User: The target is an Immunity 22 family protein from a Planctomycetales bacterium.

Target sequence: MLINDAHIWVAHFESEDALEQYMEETYDEDNDDAPISQFAADQGQAFYDHDLVYAQFHDSPTARALVEGWGFPEESVATVVQAIVELNAPNANVCFVADKDEFDQPCSIKGNGYELWYVGQFDGCSM

Starting nanobody, numbered sequentially along the chain: DVQLVESGGGLVQPGGSLRLSCAASESISSRSTLAWYRQGPGEQRELVAVITGGGRANYADSVKGRFTISRDNAKNMVYLLMSNLRPEDTAVYYCNRPGVTPWGQGTQVTVSS

Structure prediction before any mutation:
């Protein structure tokens, strides 16, 4: 296992380019409080270690496709799939995976042209 | 869409080295996460190594210190350098982006004395 615990979000973005812009990092050397990306801003913090944050865009995925392949045990995959159904996020096409220590108060966000659903914290990730 | 084709597998002795290659049919987003997986006989496919768009890598504990994932975005290539190979590394190796279908054919690595 590469990571003990991870936060998972699923999201809908209009395109892979939209996700890329969302995750685009900018560092303001004069203002350490400025968020490094729109993702950081939406999660209420200025910074995260991008080596411990992963995102993947999918073209018309199943809920299972969003979360498999990250190294989670099968029981965690099944739990995430069920949570996606309960969140009513059937059009989700992005999965975010981040080390648990990189985000203090992970949350769901609805923005202009996108939405993130925070799924939860899961153990056994190989990331 | 984008197809990923694995190559470079073969028969190697324990302690040997091998480099796997993964060629993309089209340009892959420089921000996409890319990974190597393997599936041994009668086993589930497991994540072996992952590399971010920025080039930062993580590895499964079973291969840490022996395997190195890298990417060359200009050539649309992903690589897995495997060193100090062991019989338990015997598997079909696949390159993919997490959760994306279809999978490629994979490339067979066999480590046998």
């Amino acid at each position: 296992m590469l990571i003990n615990d991870a936060h998972i979000w699923v999201a809908h973005f209009e395109s892979e380019d939209a996700l890329e812009q969302y995750m685009e990092e900018t560092y303001d050397e004069d203002n350490d409080d400025a968020p490094i990306s729109q993702f950081a801003a939406d999660q209420g913090q200025a910074f995260y270690d991008h080596d411990l944050v992963y995102a993947q865009f999918h073209d018309s995925p199943t809920a299972r496709a969003l979360v498999e392949g990250w190294g989670f045990p099968e029981e965690s995959v099944a739990t995430v799939v069920q949570a996606i159904v309960e969140l009513n996020a059937p059009n989700a096409n992005v999965c975010f995976v981040a080390d648990k220590d990189e985000f203090d108060q992970p949350c769901s966000i609805k923005g202009n042209g996108y939405e993130l659903w925070y799924v939860g914290q899961f153990d056994g990730c190989s990331m | 869409d984008v197809q990923l084709v694995e190559s470079g597998g073969g028969l190697v002795q324990p302690g040997g080295s091998l480099r796997l290659s993964c060629a993309a049919s089209e340009s892959i987003s420089s921000r996409s996460t890319l990974a190597w997986y393997r599936q041994g006989p009668g086993e589930q496919r497991e994540l072996v190594a992952v590399i971010t768009g920025g080039g930062r890598a993580n590895y499964a504990d079973s291969v840490k210190g022996r395997f190195t994932i890298s990417r060359d975005n200009a050539k649309n290539m992903v690589y897995l350098l495997m060193s100090n190979l062991r019989p338990e590394d015997t598997a079909v190796y696949y390159c993919n982006r997490p959760g994306v279908t279809p999978w490629g054919q994979g490339t067979q690595v066999t480590v046998s004395s």

Reply: All structures and effects on binding here are computed by a prediction model, not measured.

User: What happens with glutamate in place of the nanobody's Gly99, in CDR3?

Reply: Predicted affinity decreases sharply. Gly99 makes a backbone-to-backbone hydrogen bond with target Glu68, whereas the variant has no reliable pose. Glutamate may be repelled by Glu68, or the loop may need glycine's flexibility.

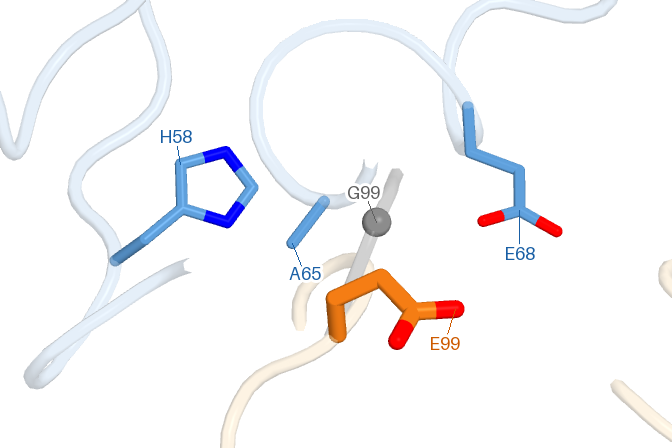
Glutamate (new side chain, orange) in place of Gly99 (old residue, gray), with target His58, Ala65 and Glu68 in blue. Here and below, any dashes link polar atoms that lie close in one sampled model; the text follows the consensus of the predictions, so the two can differ.

User: What about proline in place of Ser29 and aspartate in place of Arg31, in CDR1?

Reply: The modelled interaction gets weaker. Ser29 hydrogen-bonds to target Glu20, and Arg31 forms a salt bridge with target Glu24. The variant's placement is uncertain, but proline has no hydroxyl to offer, and aspartate would bring negative charge to an acidic patch.

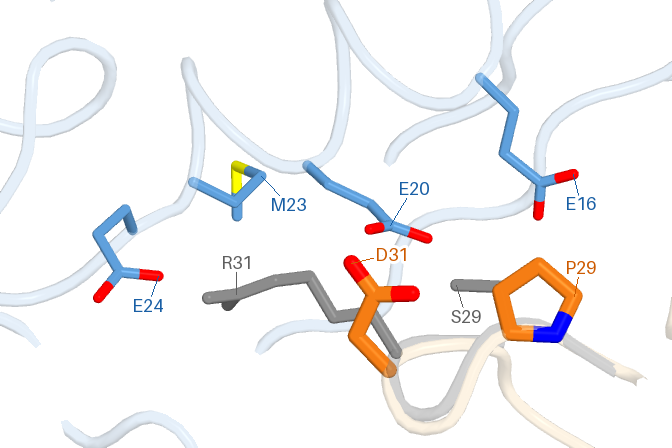
Proline in place of Ser29 and aspartate in place of Arg31, overlaid on the earlier pose, with target Glu16, Glu20 and Glu24.

User: And tyrosine in place of Arg56, in CDR2, with arginine in place of Gly99?

Reply: Predicted affinity falls steeply. Arg56 hydrogen-bonds to target His50 and pairs with target Asp51 through a charge that tyrosine lacks. Arginine at 99 may also crowd CDR3. No dependable pose emerges, and either substitution could be responsible.

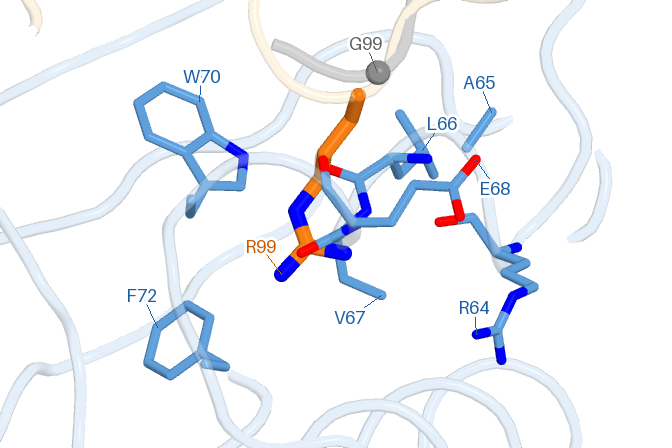
Arginine in place of Gly99, overlaid on the earlier pose, with target residues including Ala65, Glu68 and Trp70.

User: How about arginine in place of Ser32, in CDR1, and lysine in place of Gly99?

Reply: Predicted affinity decreases. Ser32 hydrogen-bonds to target Glu16, and the new contacts cannot be assigned with confidence. Glycine's replacements have now fared poorly with either charge, suggesting that size or backbone shape matters at 99, though only glutamate is tested alone.

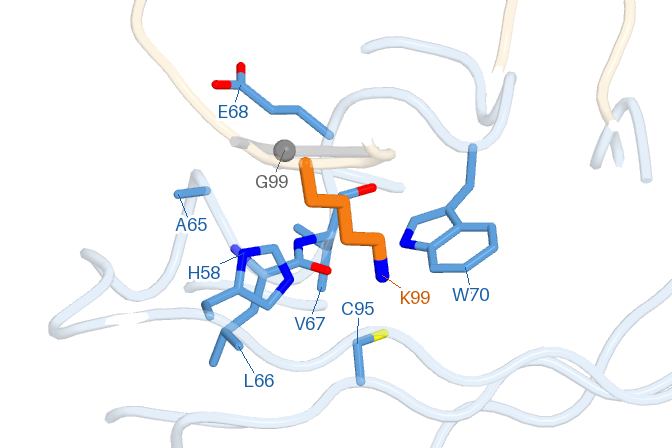
Lysine in place of Gly99, overlaid on the earlier pose, with target residues including His58, Glu68 and Trp70.

User: What does aspartate in place of Pro98 do in CDR3?

Reply: It weakens the modelled interaction, so the starting nanobody remains the best design so far. Pro98 rests against target Trp70. The variant cannot be placed reliably, but a charged group that prefers water is probably a poor partner for that aromatic surface.

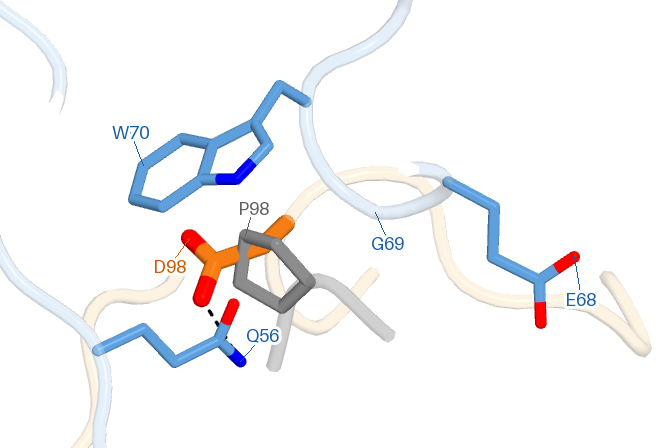
Aspartate in place of Pro98, with target Gln56, Glu68, Gly69 and Trp70.

User: What about arginine in place of Ser29 and phenylalanine in place of Arg31?

Reply: Predicted affinity increases, and both substitutions carry forward. Where serine offers a hydrogen bond, Arg29 forms salt bridges with target Asp17 and Glu20. Phe31 gives up the bridge to target Glu24 and lies against Glu16, Leu19 and Glu20. Elsewhere, the nanobody loses Ser32's hydrogen bond and Arg56's salt bridge. A long, positive side chain at 29 plausibly suits this acidic helix, but its effect is not isolated.

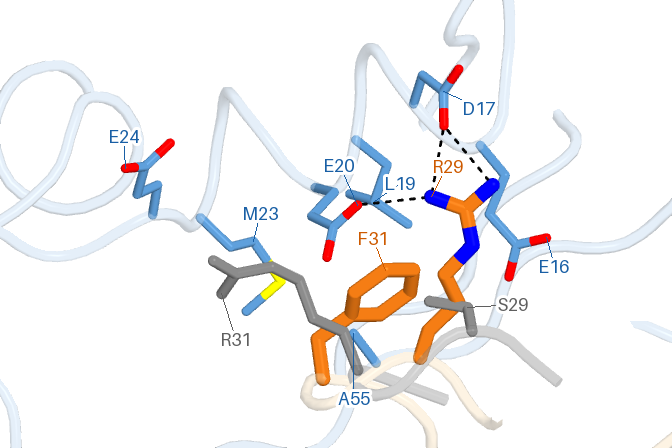
Arginine in place of Ser29 and phenylalanine in place of Arg31, with target Glu16, Asp17, Leu19, Glu20 and Glu24.

User: And valine in place of Ile51, in CDR2, with tryptophan in place of Val100, in CDR3?

Reply: The modelled interaction is weaker than in the best design so far. Ile51 only grazes target Tyr54, and valine makes no consistent contact. Val100 touches target Gln56, while tryptophan reaches His58 and hydrogen-bonds to the backbone of Phe57. However, Arg29 loses its bridge to target Glu20, and nanobody Thr33 loses its packing against target Tyr54 and Trp70. These losses may outweigh the gains.

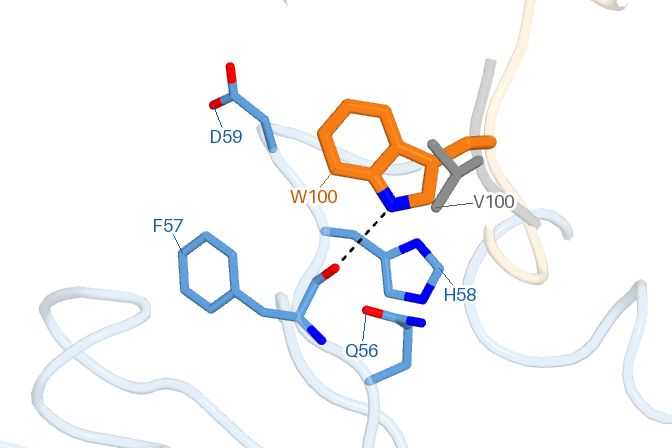
Tryptophan in place of Val100, with target Gln56, Phe57, His58 and Asp59.

User: How does tyrosine in place of Phe31 fare with leucine in place of Asn58, in CDR2?

Reply: There is a large decrease in predicted affinity, and no trustworthy pose. Phe31 sits against target Glu16, Leu19 and Glu20, where an added hydroxyl might not fit. Leucine cannot keep Asn58's hydrogen bond to target Tyr54. Either could contribute.

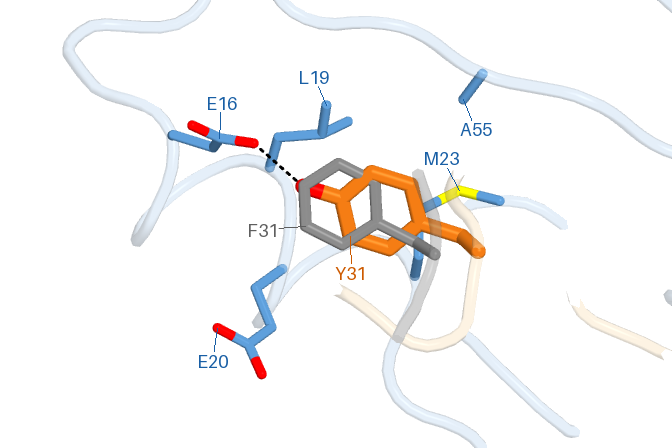
Tyrosine in place of Phe31, with target Glu16, Leu19, Glu20, Met23 and Ala55.

User: What about leucine in place of Asn58 and leucine in place of Pro98?

Reply: The modelled interaction gets stronger, and both are kept. Leu58 trades the hydrogen bond to target Tyr54 for packing against Met1 and Leu2. Leu98 retains proline's contact with target Trp70 and touches Gln56 instead of Gly69. Nanobody Arg97 also gains a salt bridge with target Glu16. Nonpolar side chains seem to suit both sites, which makes Tyr31 the likelier problem in the previous variant.

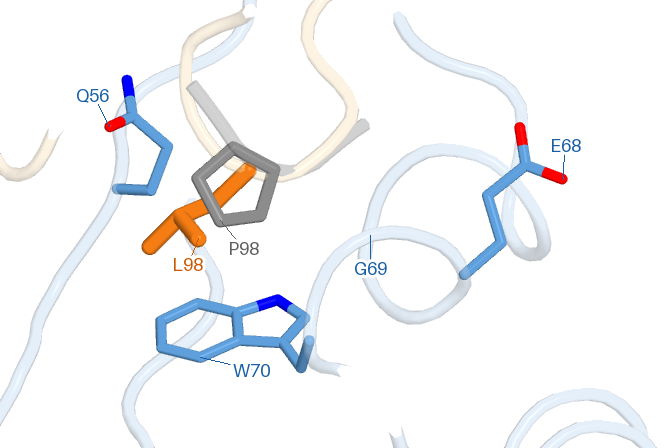
Leucine in place of Pro98, with target Gln56, Glu68, Gly69 and Trp70.

User: And lysine in place of Arg29, with threonine in place of Arg97, in CDR3?

Reply: Predicted affinity decreases greatly. In the best design so far, Arg29 bridges to target Glu16, Asp17 and Glu20, and Arg97 also pairs with Glu16. The variant's pose is unresolved. Threonine removes a charge, and lysine may not span several acids as arginine's broad tip can.

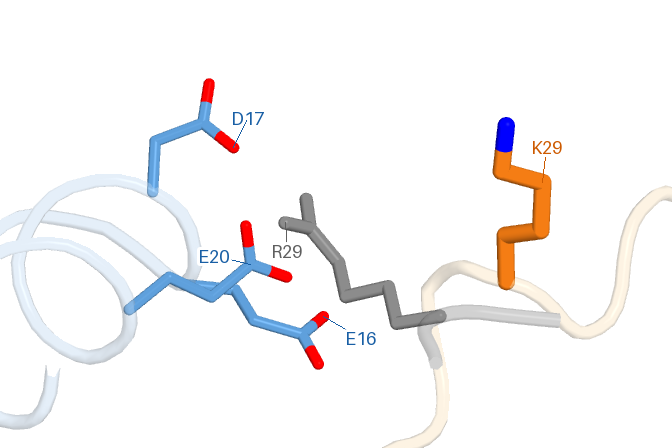
Lysine in place of Arg29, with target Glu16, Asp17 and Glu20.

User: What happens with serine in place of Arg29 and asparagine in place of Leu58?

Reply: Restoring these starting residues weakens the modelled interaction. Ser29 offers a hydrogen bond to target Glu20 instead of arginine's salt bridges. Asn58 still touches target Met1 and hydrogen-bonds to the backbone of Met127, but loses Leu2. Reduced charge pairing and reduced nonpolar contact are both plausible causes.

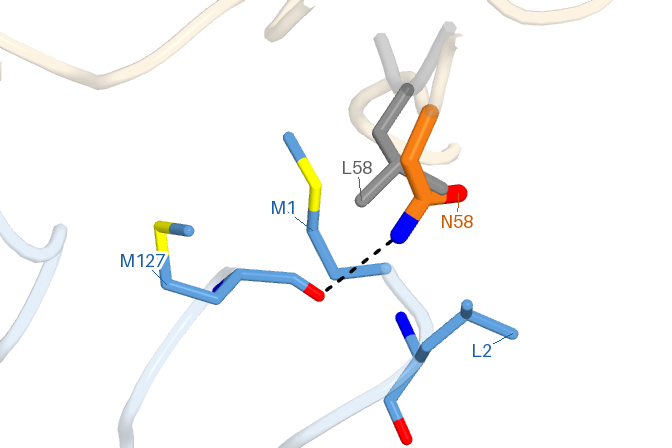
Asparagine in place of Leu58, with target Met1, Leu2 and Met127.

User: How about arginine in place of Phe31 and tyrosine in place of Val100?

Reply: Predicted affinity increases, making this the best design so far. Phe31 packs against target Glu16 and Glu20, whereas Arg31 only brushes Glu20 and Glu24. Tyr100 meets target Gln56 and His58, as valine does by this stage, so these contacts alone do not explain the gain. The pose also shifts: Arg56 regains its bridge to target Asp51, and nanobody Asp1 is no longer close to the like charge of target Asp59. Both changes may help.

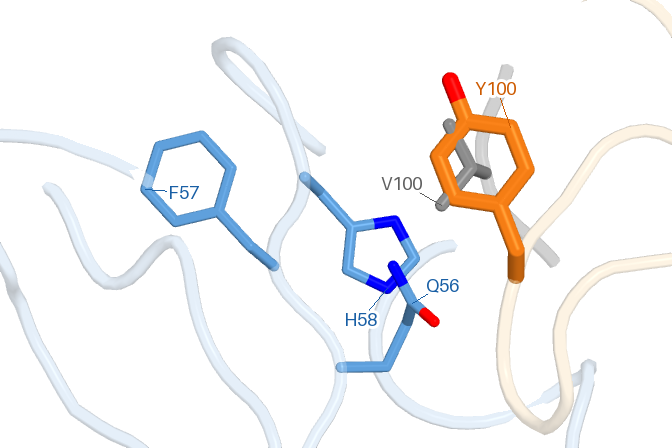
Tyrosine in place of Val100, with target Gln56, Phe57 and His58.

User: What about glutamine in place of Arg29 and aspartate in place of Thr33, in CDR1?

Reply: The modelled interaction gets much weaker. Gln29 loses the salt bridges and scarcely reaches target Glu20. Asp33 lies against target Tyr54 as threonine does, but may pay a price for holding a charge there.

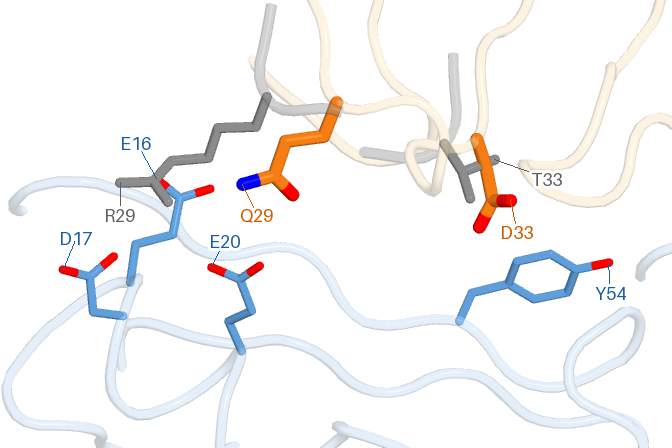
Glutamine in place of Arg29 and aspartate in place of Thr33, with target Glu16, Asp17, Glu20 and Tyr54.

User: And histidine in place of Arg29, with leucine in place of Thr101, in CDR3?

Reply: Predicted affinity drops sharply. His29 hydrogen-bonds to target Asp17 and Glu20 but forms no salt bridges. Leu101 keeps threonine's contact with target Glu68 and adds Gly69, while Gly99 loses a backbone hydrogen bond it has by now formed with target His58. Histidine is mostly uncharged and probably a poor stand-in for arginine, though leucine may share the blame.

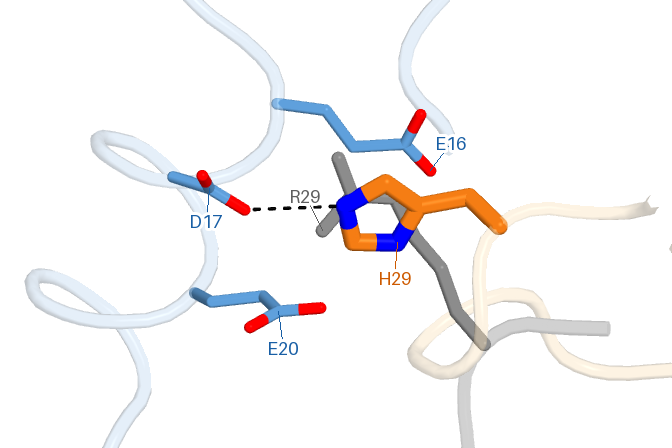
Histidine in place of Arg29, with target Glu16, Asp17 and Glu20.

User: What comes of serine in place of Arg29 and methionine in place of Tyr100?

Reply: The result is a far weaker modelled interaction. Ser29 has no lasting contact with the target, while Met100 keeps tyrosine's partners, target Gln56 and His58. That points toward the lost salt bridges, although removing the aromatic ring could also matter.

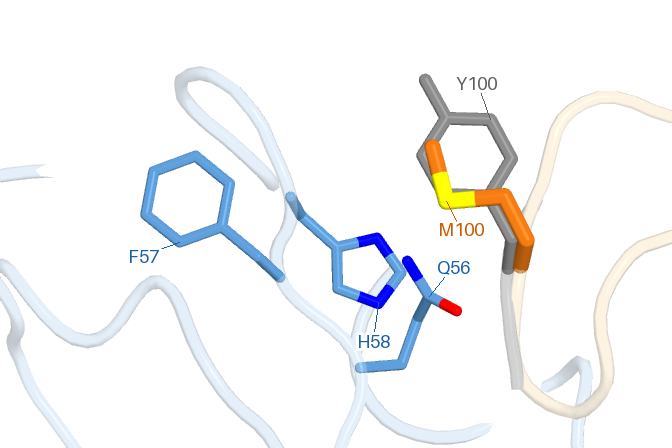
Methionine in place of Tyr100, with target Gln56, Phe57 and His58.

User: What about tyrosine in place of Thr101?

Reply: Predicted affinity increases, and this single substitution is kept. Tyr101 retains the contact with target Glu68, adds Ala65 and makes a backbone hydrogen bond to target His58 as Gly99 loses its own. In the framework, Tyr37 gains packing against target Trp70, and Gln44 against target Pro73. The ring may cover this helix better than threonine or leucine can.

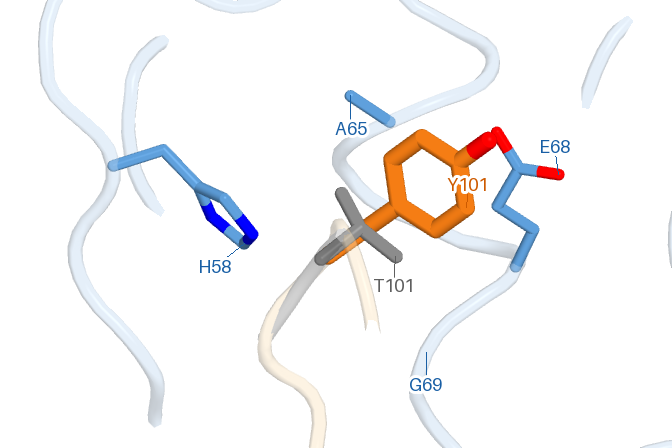
Tyrosine in place of Thr101, with target His58, Ala65, Glu68 and Gly69.

User: Which design is best overall, and what does this target want from a binder?

Reply: The best is that last variant: DVQLVESGGGLVQPGGSLRLSCAASESIRSRSTLAWYRQGPGEQRELVAVITGGGRALYADSVKGRFTISRDNAKNMVYLLMSNLRPEDTAVYYCNRLGYYPWGQGTQVTVSS

Its predicted affinity is far higher than the starting nanobody's, and its interface is modelled with confidence. It differs by Arg29, Leu58, Leu98, Tyr100 and Tyr101, with position 31 back at arginine.

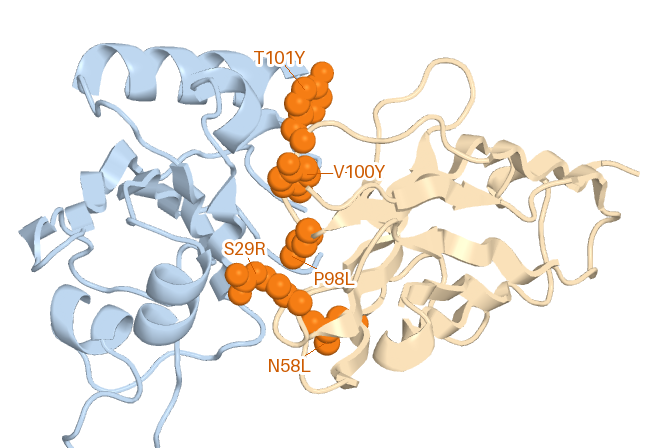
The final complex, with the target pale blue, the nanobody pale orange and side chains that differ from the start as orange spheres.

The predictions favor arginines facing the target's acids: nanobody Arg29 at Glu16, Asp17 and Glu20, Arg31 at Glu24, and Arg56 at Asp51. Position 31 also accommodates phenylalanine. They favor leucine at 58 against target Leu2, and at 98 against target Tyr54, Trp70 and Met127. Tyrosines suit position 100, over target Gln56 and His58, and position 101, over target Ala65 and Glu68. Of the retained substitutions, only Tyr101 has its benefit shown alone.

The predictions disfavor aspartate at 98 and glutamate at 99 and, less certainly, other long side chains at 99 and aspartate at 31 or 33. They also argue for keeping Arg29: every variant that replaces it, even with lysine, has lower predicted affinity, although each carries a second substitution.